# Reading an antibody interface: a winged helix DNA-binding domain

The target is a winged helix DNA-binding domain-containing protein, and the binder is an antibody Fv with two chains, VH and VL, each numbered sequentially from its own first residue.

Target sequence: MPDPGLDPVIHTEARLRVVSALSALGRGDRISFPRLQQLLDMTAGNLSTHLRRLEEADYVTITKTHEGRTPATYVELSDTGRAALDRYTRALRALLGGQL

Starting design, the first reference: VH: QVQLQETGGGLVQPGGSMKISCVTSGFTLSDSIMSWVRQSPGKGLEWVAEIMNKKYSYTTYYAPSVKGRFTVSRDDSQNMVYLQMNNLRAEDTGIYYCAQEDEDEAYLKYWGQGTTVTVSS VL: DIVLTQTPLTLPVSPGQRATISCRASQSLIIDQQIFLNWYQQKPGQPPKLLVHAVSSLASGVPARFSGSGSGTDFTLTIHPVEPEDFATYYCQQNDPDTATFGGGTKLEIK

Every structure and every binding outcome described here is a computer prediction, not a laboratory measurement.

## CDR-H2, CDR-H3 and CDR-L3 around R69

What is the effect on binding, of a mutant with two edits, Y to W at position 56 of VH and D to K at position 96 of VL? In the reference, Y56 in CDR-H2 packs on the target's T65 and H66 and hydrogen-bonds to H66. D96 in CDR-L3 uses its backbone to hydrogen-bond to the target's R69.

Result: Negative, as predicted, so the reference stays. Neither new side chain is placed with confidence. K96 would bring a positive charge towards positively charged R69, which may contribute, but the pair doesn't show how much each edit costs.

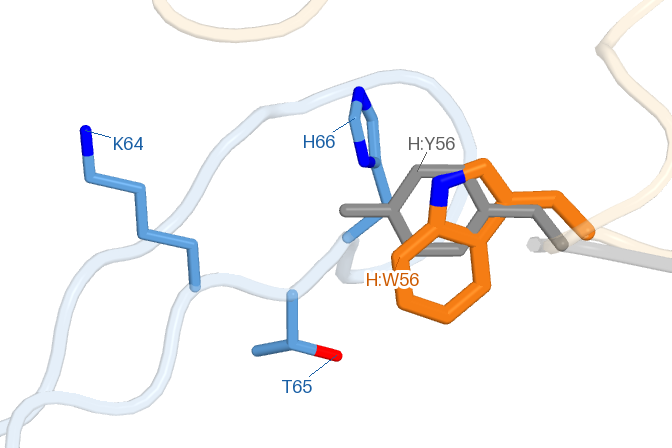
Close-up of Y to W at position 56 of VH, with the old side chain gray, the new one orange and the target's K64, T65 and H66 blue. Only one of the repeated predictions is pictured each time, with dashes for its possible hydrogen bonds; the text goes by what most predictions agree on, which may be fewer bonds.

How would you characterise the impact of P to T at position 97 of VL on the bound state? P97 sits in CDR-L3, where its backbone hydrogen-bonds with the backbone of the target's R69.

Result: The bound state is predicted to be essentially unaltered, and the reference is kept. T97 still hydrogen-bonds to R69 through its own backbone, which may be why the side chain matters little. Two neighbours in VL do lose contacts: I31 its packing on T70, and T99 its backbone hydrogen bond to R69.

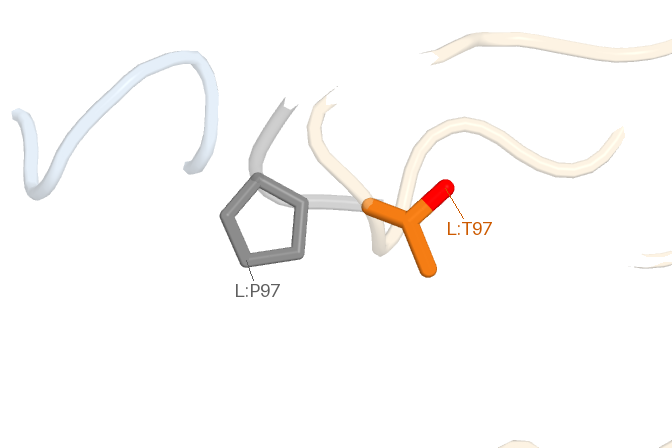
Close-up of P to T at position 97 of VL, with the old binder laid onto the new pose; no target residue is close enough to be drawn.

How would E to P at position 50 of VH, together with D to G at position 98 of VL, change the binder's engagement with the target? E50, in CDR-H2, packs on the target's R69 and forms a salt bridge with it. D98, in CDR-L3, only grazes R69.

Result: The mutant is predicted to weaken engagement severely, and the reference doesn't change. The model settles on no reliable position for P50 or G98. Proline has no charge to pair with R69, a likely part of the loss, though G98 could also contribute.

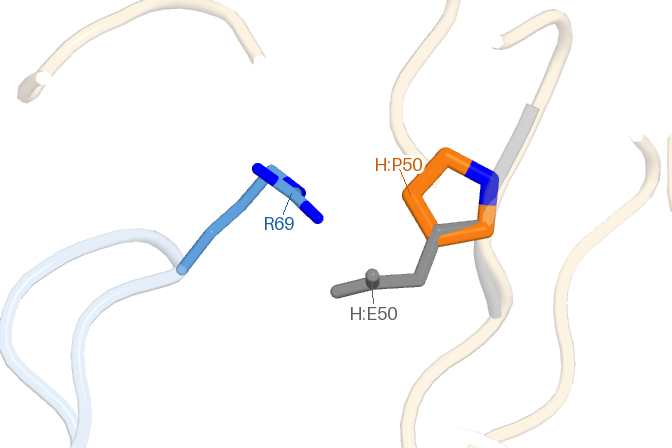
Close-up of E to P at position 50 of VH, the variant laid onto the earlier design's pose, with the target's R69 drawn.

Does the K to N mutant at position 55 of VH enhance binding to the target? K55 is in CDR-H2, and its side chain hydrogen-bonds to the backbone of the target's K64.

Result: No, predicted binding is about the same, and the edit isn't carried forward. N55 makes no lasting contact with the target. The lost hydrogen bond was probably worth little. Elsewhere in VL, P97 gains packing on T70 while I31 loses its own.

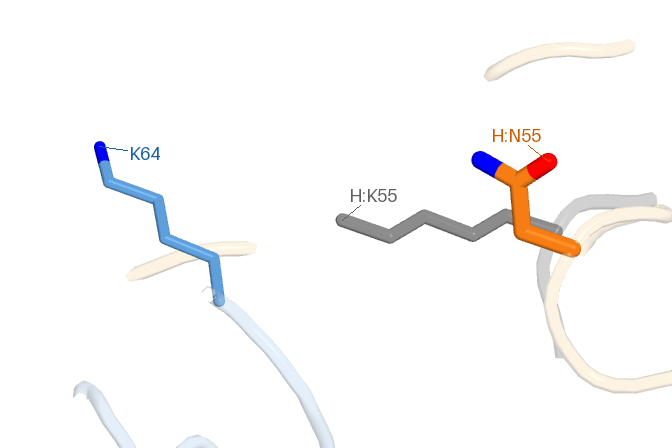
Close-up of K to N at position 55 of VH, with the target's K64 drawn.

What is the effect of E to F at position 101 of VH on binding? E101 lies in CDR-H3 and forms a salt bridge with the target's R69, the same arginine that E50 pairs with.

Result: Positive, by prediction, and this mutant becomes the reference. F101 packs on R69 instead of pairing with it. Since E50 still supplies a negative charge, an aromatic surface may be more useful here than a second acid. Around it in VH, M52 now also packs on R69 and E103 on H66, while E50 keeps its salt bridge but loses its packing. D104 gives up its salt bridge with K64, and in VL I31 loses its packing on T70.

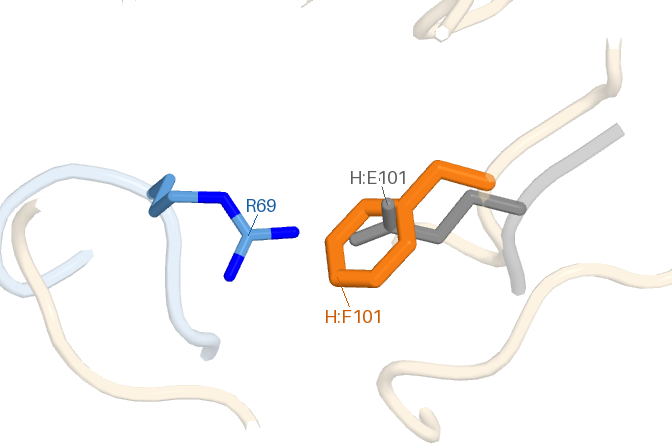
Close-up of E to F at position 101 of VH, with the target's R69 drawn.

How would you characterise the impact of E to W at position 50 of VH on the bound state? In the new reference, E50 of CDR-H2 still forms its salt bridge with the target's R69.

Result: The bound state is predicted to be strongly destabilised, and the reference stands. W50 has no dependable position in the model. Tryptophan is large and uncharged, so it can't replace the acid that pairs with R69, which probably explains much of the loss.

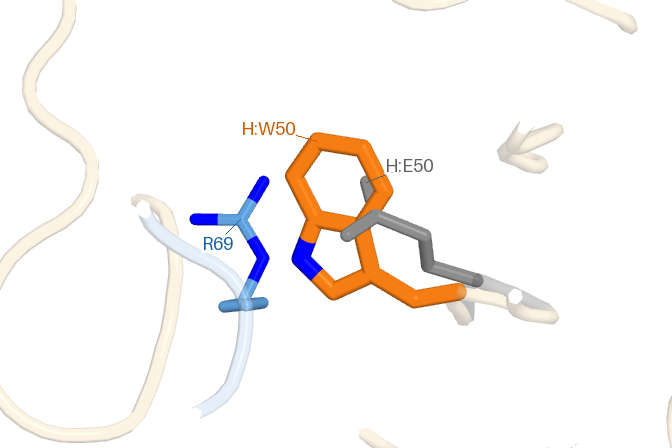
Close-up of E to W at position 50 of VH, the variant laid onto the earlier design's pose, with the target's R69 drawn.

How would D to V at position 96 and T to S at position 99, both in VL, change the binder's engagement with the target? Both residues belong to CDR-L3, and each hydrogen-bonds to the target's R69 through its backbone.

Result: Together they are predicted to weaken engagement severely, and neither is kept. The model is unsure where V96 and S99 sit, so the hydrogen bonds to R69 can no longer be relied on. That uncertainty fits the poor result, but the pair can't show which edit is responsible.

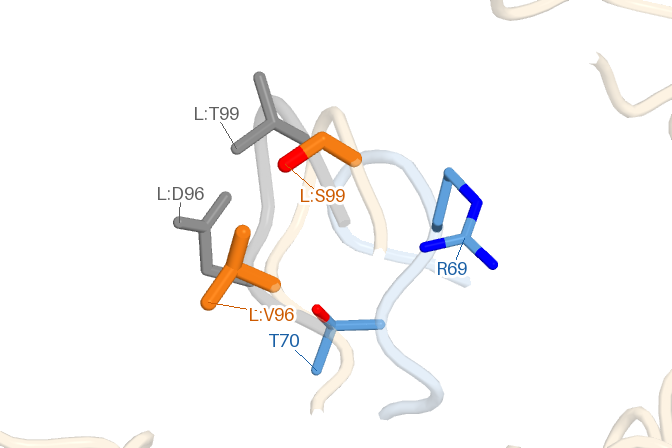
Close-up of D to V at position 96 and T to S at position 99 of VL, with the target's R69 and T70 drawn.

## CDR-H2, CDR-L1 and CDR-H3 along the helix and strands

Does a mutant with M to F at position 52 of VH and Q to R at position 34 of VL enhance binding to the target? M52, in CDR-H2, packs on the target's H66 and R69. Q34, in CDR-L1, packs on the target's P34.

Result: Yes, it is predicted to enhance binding, and it becomes the reference. F52 and R34 pack on the same target residues as their predecessors, so the contacts alone don't explain the gain. Phenylalanine may offer H66 and R69 a better aromatic surface, but the two edits came together and their shares are unknown.

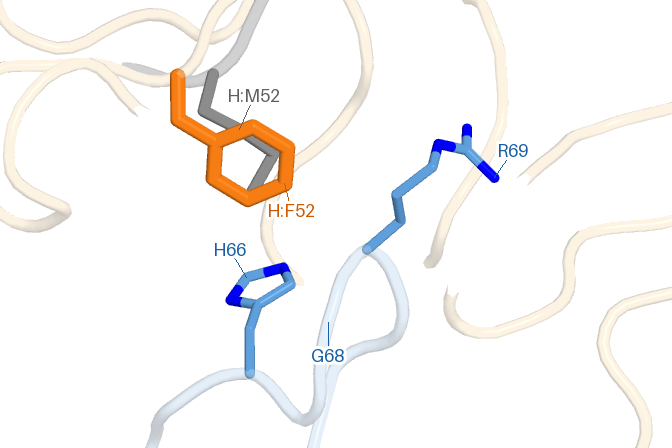
Close-up of M to F at position 52 of VH, with the target's H66, G68 and R69 drawn.

What is the effect of D to Q at position 32 of VL on binding? D32 is in CDR-L1, where it hydrogen-bonds to the target's S32 and packs on the target's R35.

Result: Negative, as predicted, and the reference holds. Q32 turns to other residues of the target, packing on E67 and hydrogen-bonding to Y74. These contacts don't seem to make up for losing a negative charge beside positively charged R35.

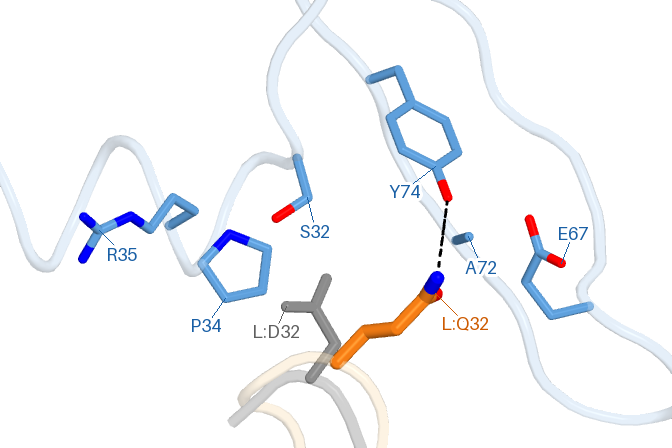
Close-up of D to Q at position 32 of VL, with the target's S32, P34, R35, E67, A72 and Y74 drawn.

How would you characterise the impact of D to N at position 32 of VL on the bound state? The starting point is the same D32, bonded to the target's S32 and packed on its R35. Asparagine is almost the same size as aspartate but carries no charge.

Result: The bound state is predicted to be destabilised, so D32 remains in the reference. N32 hydrogen-bonds to the target's E67 instead. With size nearly constant, the missing charge is the likeliest reason.

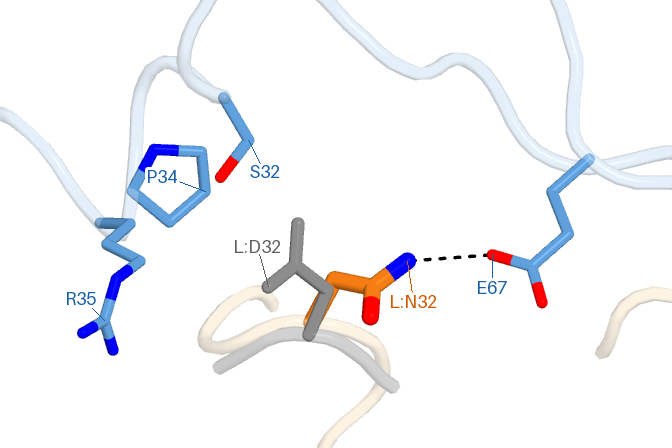
Close-up of D to N at position 32 of VL, with the target's S32, P34, R35 and E67 drawn.

How would E to W at position 103 of VH change the binder's engagement with the target? E103, in CDR-H3, packs on the target's H66 and hydrogen-bonds to it through its backbone.

Result: It is predicted to weaken engagement severely, and the reference is unchanged. W103 actually touches more of the target, packing on K64, T65 and H66 while keeping the backbone hydrogen bond. Y61 of VH, however, loses its hydrogen bond to the backbone of G68. Tryptophan's bulk may disturb the surrounding fit, though the contacts don't fully account for so large a drop.

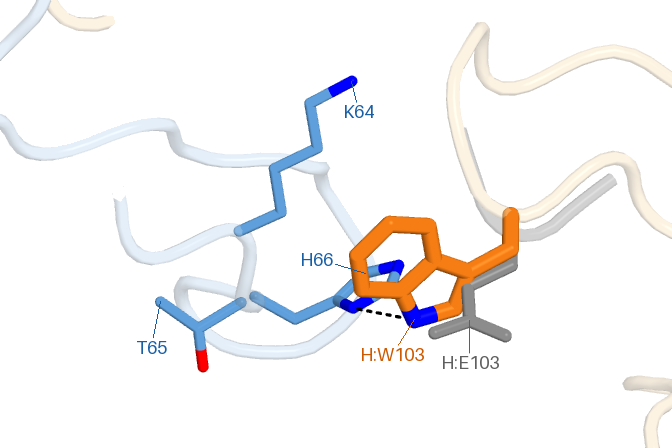
Close-up of E to W at position 103 of VH, with the target's K64, T65 and H66 drawn.

Does the D to T mutant at position 32 of VL enhance binding to the target? D32 again starts with its hydrogen bond to the target's S32 and its packing on R35. Threonine is smaller, polar and uncharged.

Result: No, it is predicted to reduce binding, and the edit is dropped. T32 makes only slight contact with the target's P34 and E67. As with Q and N, the negative charge near R35 is gone, which probably matters.

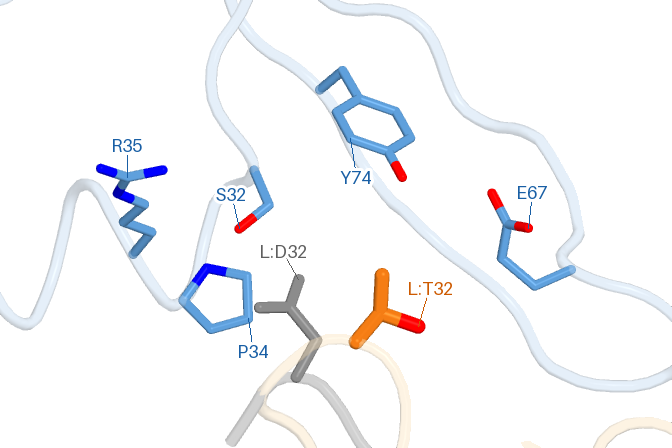
Close-up of D to T at position 32 of VL, with the target's S32, P34, R35, E67 and Y74 drawn.

What is the effect of I to M at position 31 of VL on binding? I31 is in CDR-L1 and has only a light touch on the target's T70.

Result: Negative, by prediction, leaving the reference as it was. M31 holds no stable contact with the target. Methionine is more flexible than isoleucine and may settle less well, but so slight a starting contact explains little.

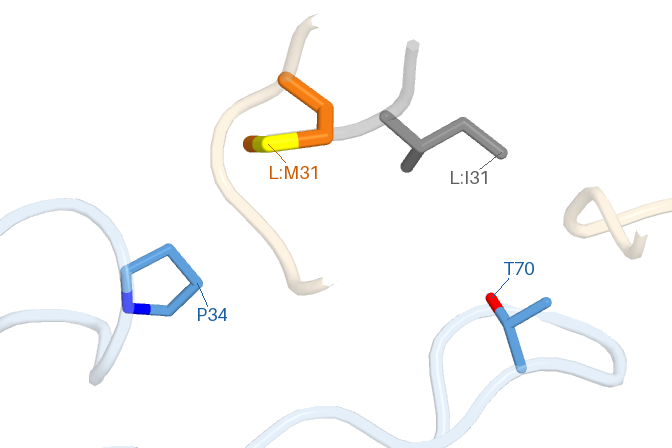
Close-up of I to M at position 31 of VL, with the target's P34 and T70 drawn.

How would you characterise the impact of F to R at position 36 of VL on the bound state? F36, in CDR-L1, packs on the target's T70 and P71.

Result: The bound state is predicted to be strongly destabilised, and F36 stays in the reference. The model can't place R36 with confidence. A charged, polar side chain is probably a poor replacement for an aromatic ring against P71.

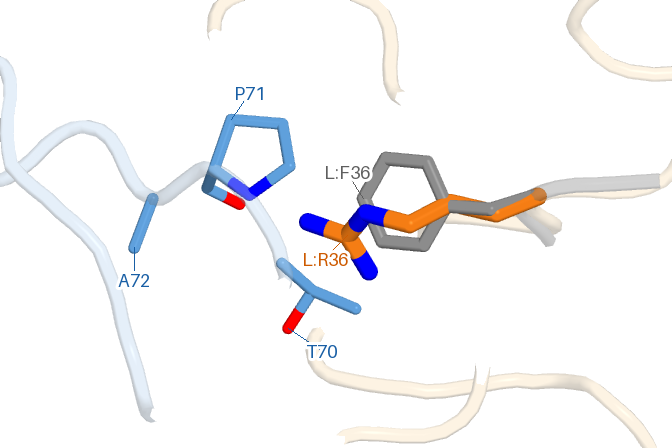
Close-up of F to R at position 36 of VL, the variant laid onto the earlier design's pose, with the target's T70, P71 and A72 drawn.

How would F to I at position 36 of VL change the binder's engagement with the target? The same F36 packs on the target's T70 and P71, but isoleucine keeps the side chain hydrophobic.

Result: It is predicted to weaken engagement, so the reference keeps its phenylalanine. I36 hardly reaches T70 and P71, and R34 of VL no longer packs on the target's P34. Isoleucine is smaller and has no ring, which likely leaves less surface to pack.

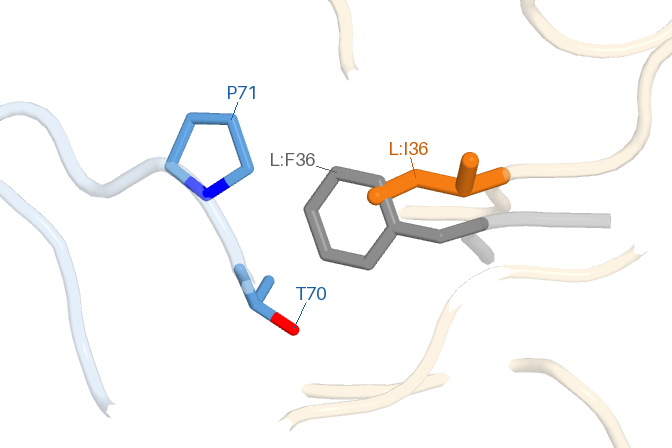
Close-up of F to I at position 36 of VL, with the target's T70 and P71 drawn.

## CDR-L3, CDR-L1 and CDR-H3 revisited

Does the D to S mutant at position 96 of VL enhance binding to the target? D96 of CDR-L3 hydrogen-bonds to the target's R69 through its backbone.

Result: No, predicted binding is about unaltered, and the reference keeps D96. S96 makes the same backbone hydrogen bond to R69, which suggests that the acid's charge adds little here.

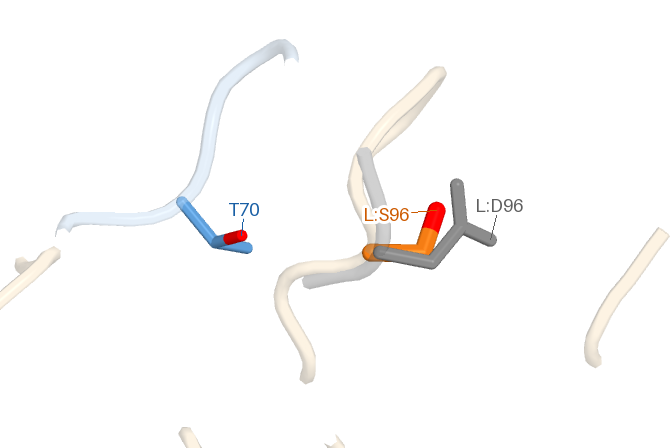
Close-up of D to S at position 96 of VL, with the target's T70 drawn.

What is the effect of Q to L at position 33 of VL on binding? Q33, in CDR-L1, packs on the target's P34 and hydrogen-bonds to its Q38.

Result: Positive, as predicted, and the mutant becomes the reference. L33 gives up the hydrogen bond but packs on P34, R35 and Q38. Hydrophobic packing over this wider patch probably outweighs the single polar contact.

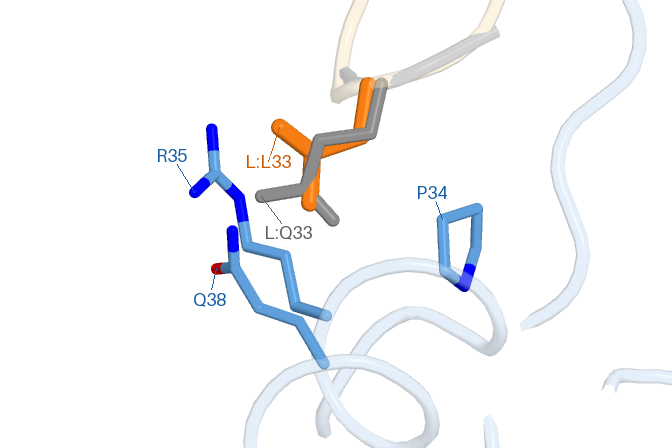
Close-up of Q to L at position 33 of VL, with the target's P34, R35 and Q38 drawn.

How would you characterise the impact of F to M at position 101 of VH on the bound state? F101, in CDR-H3, now only skims the target's R69.

Result: The bound state is predicted to be about unaltered, and F101 is retained. M101 lightly touches both H66 and R69. Both side chains are hydrophobic, which may be why they are interchangeable here.

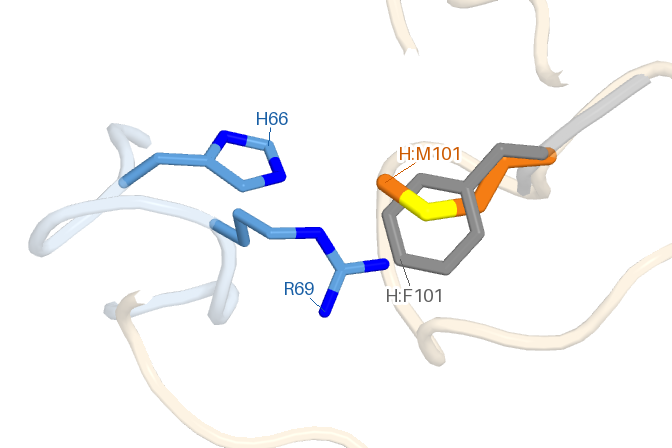
Close-up of F to M at position 101 of VH, with the target's H66 and R69 drawn.

## The final design and what this target wants from a binder

The overall best is the reference carrying F52 and F101 in VH and L33 and R34 in VL. It is predicted to bind far better than the starting design, with moderate confidence in its interface.

Final design: VH: QVQLQETGGGLVQPGGSMKISCVTSGFTLSDSIMSWVRQSPGKGLEWVAEIFNKKYSYTTYYAPSVKGRFTVSRDDSQNMVYLQMNNLRAEDTGIYYCAQFDEDEAYLKYWGQGTTVTVSS VL: DIVLTQTPLTLPVSPGQRATISCRASQSLIIDLRIFLNWYQQKPGQPPKLLVHAVSSLASGVPARFSGSGSGTDFTLTIHPVEPEDFATYYCQQNDPDTATFGGGTKLEIK

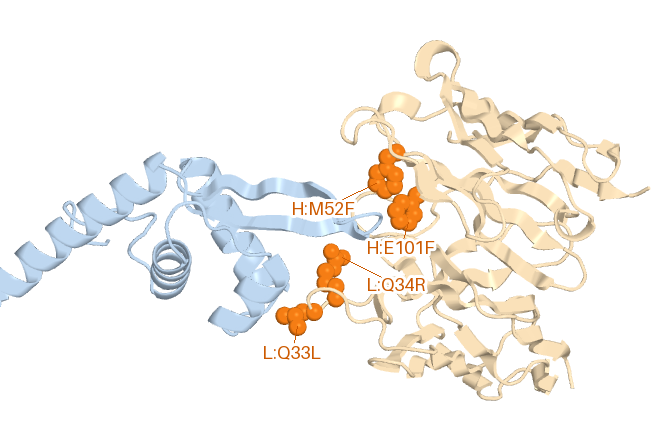
The whole final complex, with the target pale blue, the binder pale orange and the side chains that differ from the start shown as orange spheres.

The predictions favor a binder built around the target's R69. Position 50 of VH should keep its acid: W is far worse there, and so is P, although P was tried alongside another edit. Position 101 of VH favors a hydrophobic side chain, F or M, over a second acid. F at position 52 of VH looks suitable against H66 and R69, but it was tested only together with R34 of VL.

CDR-L3 reaches R69 largely through its backbone. S at position 96 and T at position 97 are therefore tolerated, while K or V at position 96 appears only in pairs that do worse.

On CDR-L1, position 32 favors D, near the target's S32 and R35; Q, N and T all lose ground. Position 33 favors L over Q, against P34, R35 and Q38. Position 36 wants the aromatic F against T70 and P71, since I is worse and R far worse. Position 31 favors I over M, for reasons the contacts leave unclear.

In VH, E at position 103 is best left alone, because W is costly despite its extra contacts. Position 55 accepts K or N. Y at position 56 is a sensible choice to keep, though W was tried there only with a second edit.

In short, the predictions favor acids kept beside the arginines, hydrophobic or aromatic side chains over P34 and P71, and an undisturbed CDR-L3 backbone. They warn against giving up a key charge, or adding bulk simply to gain contact.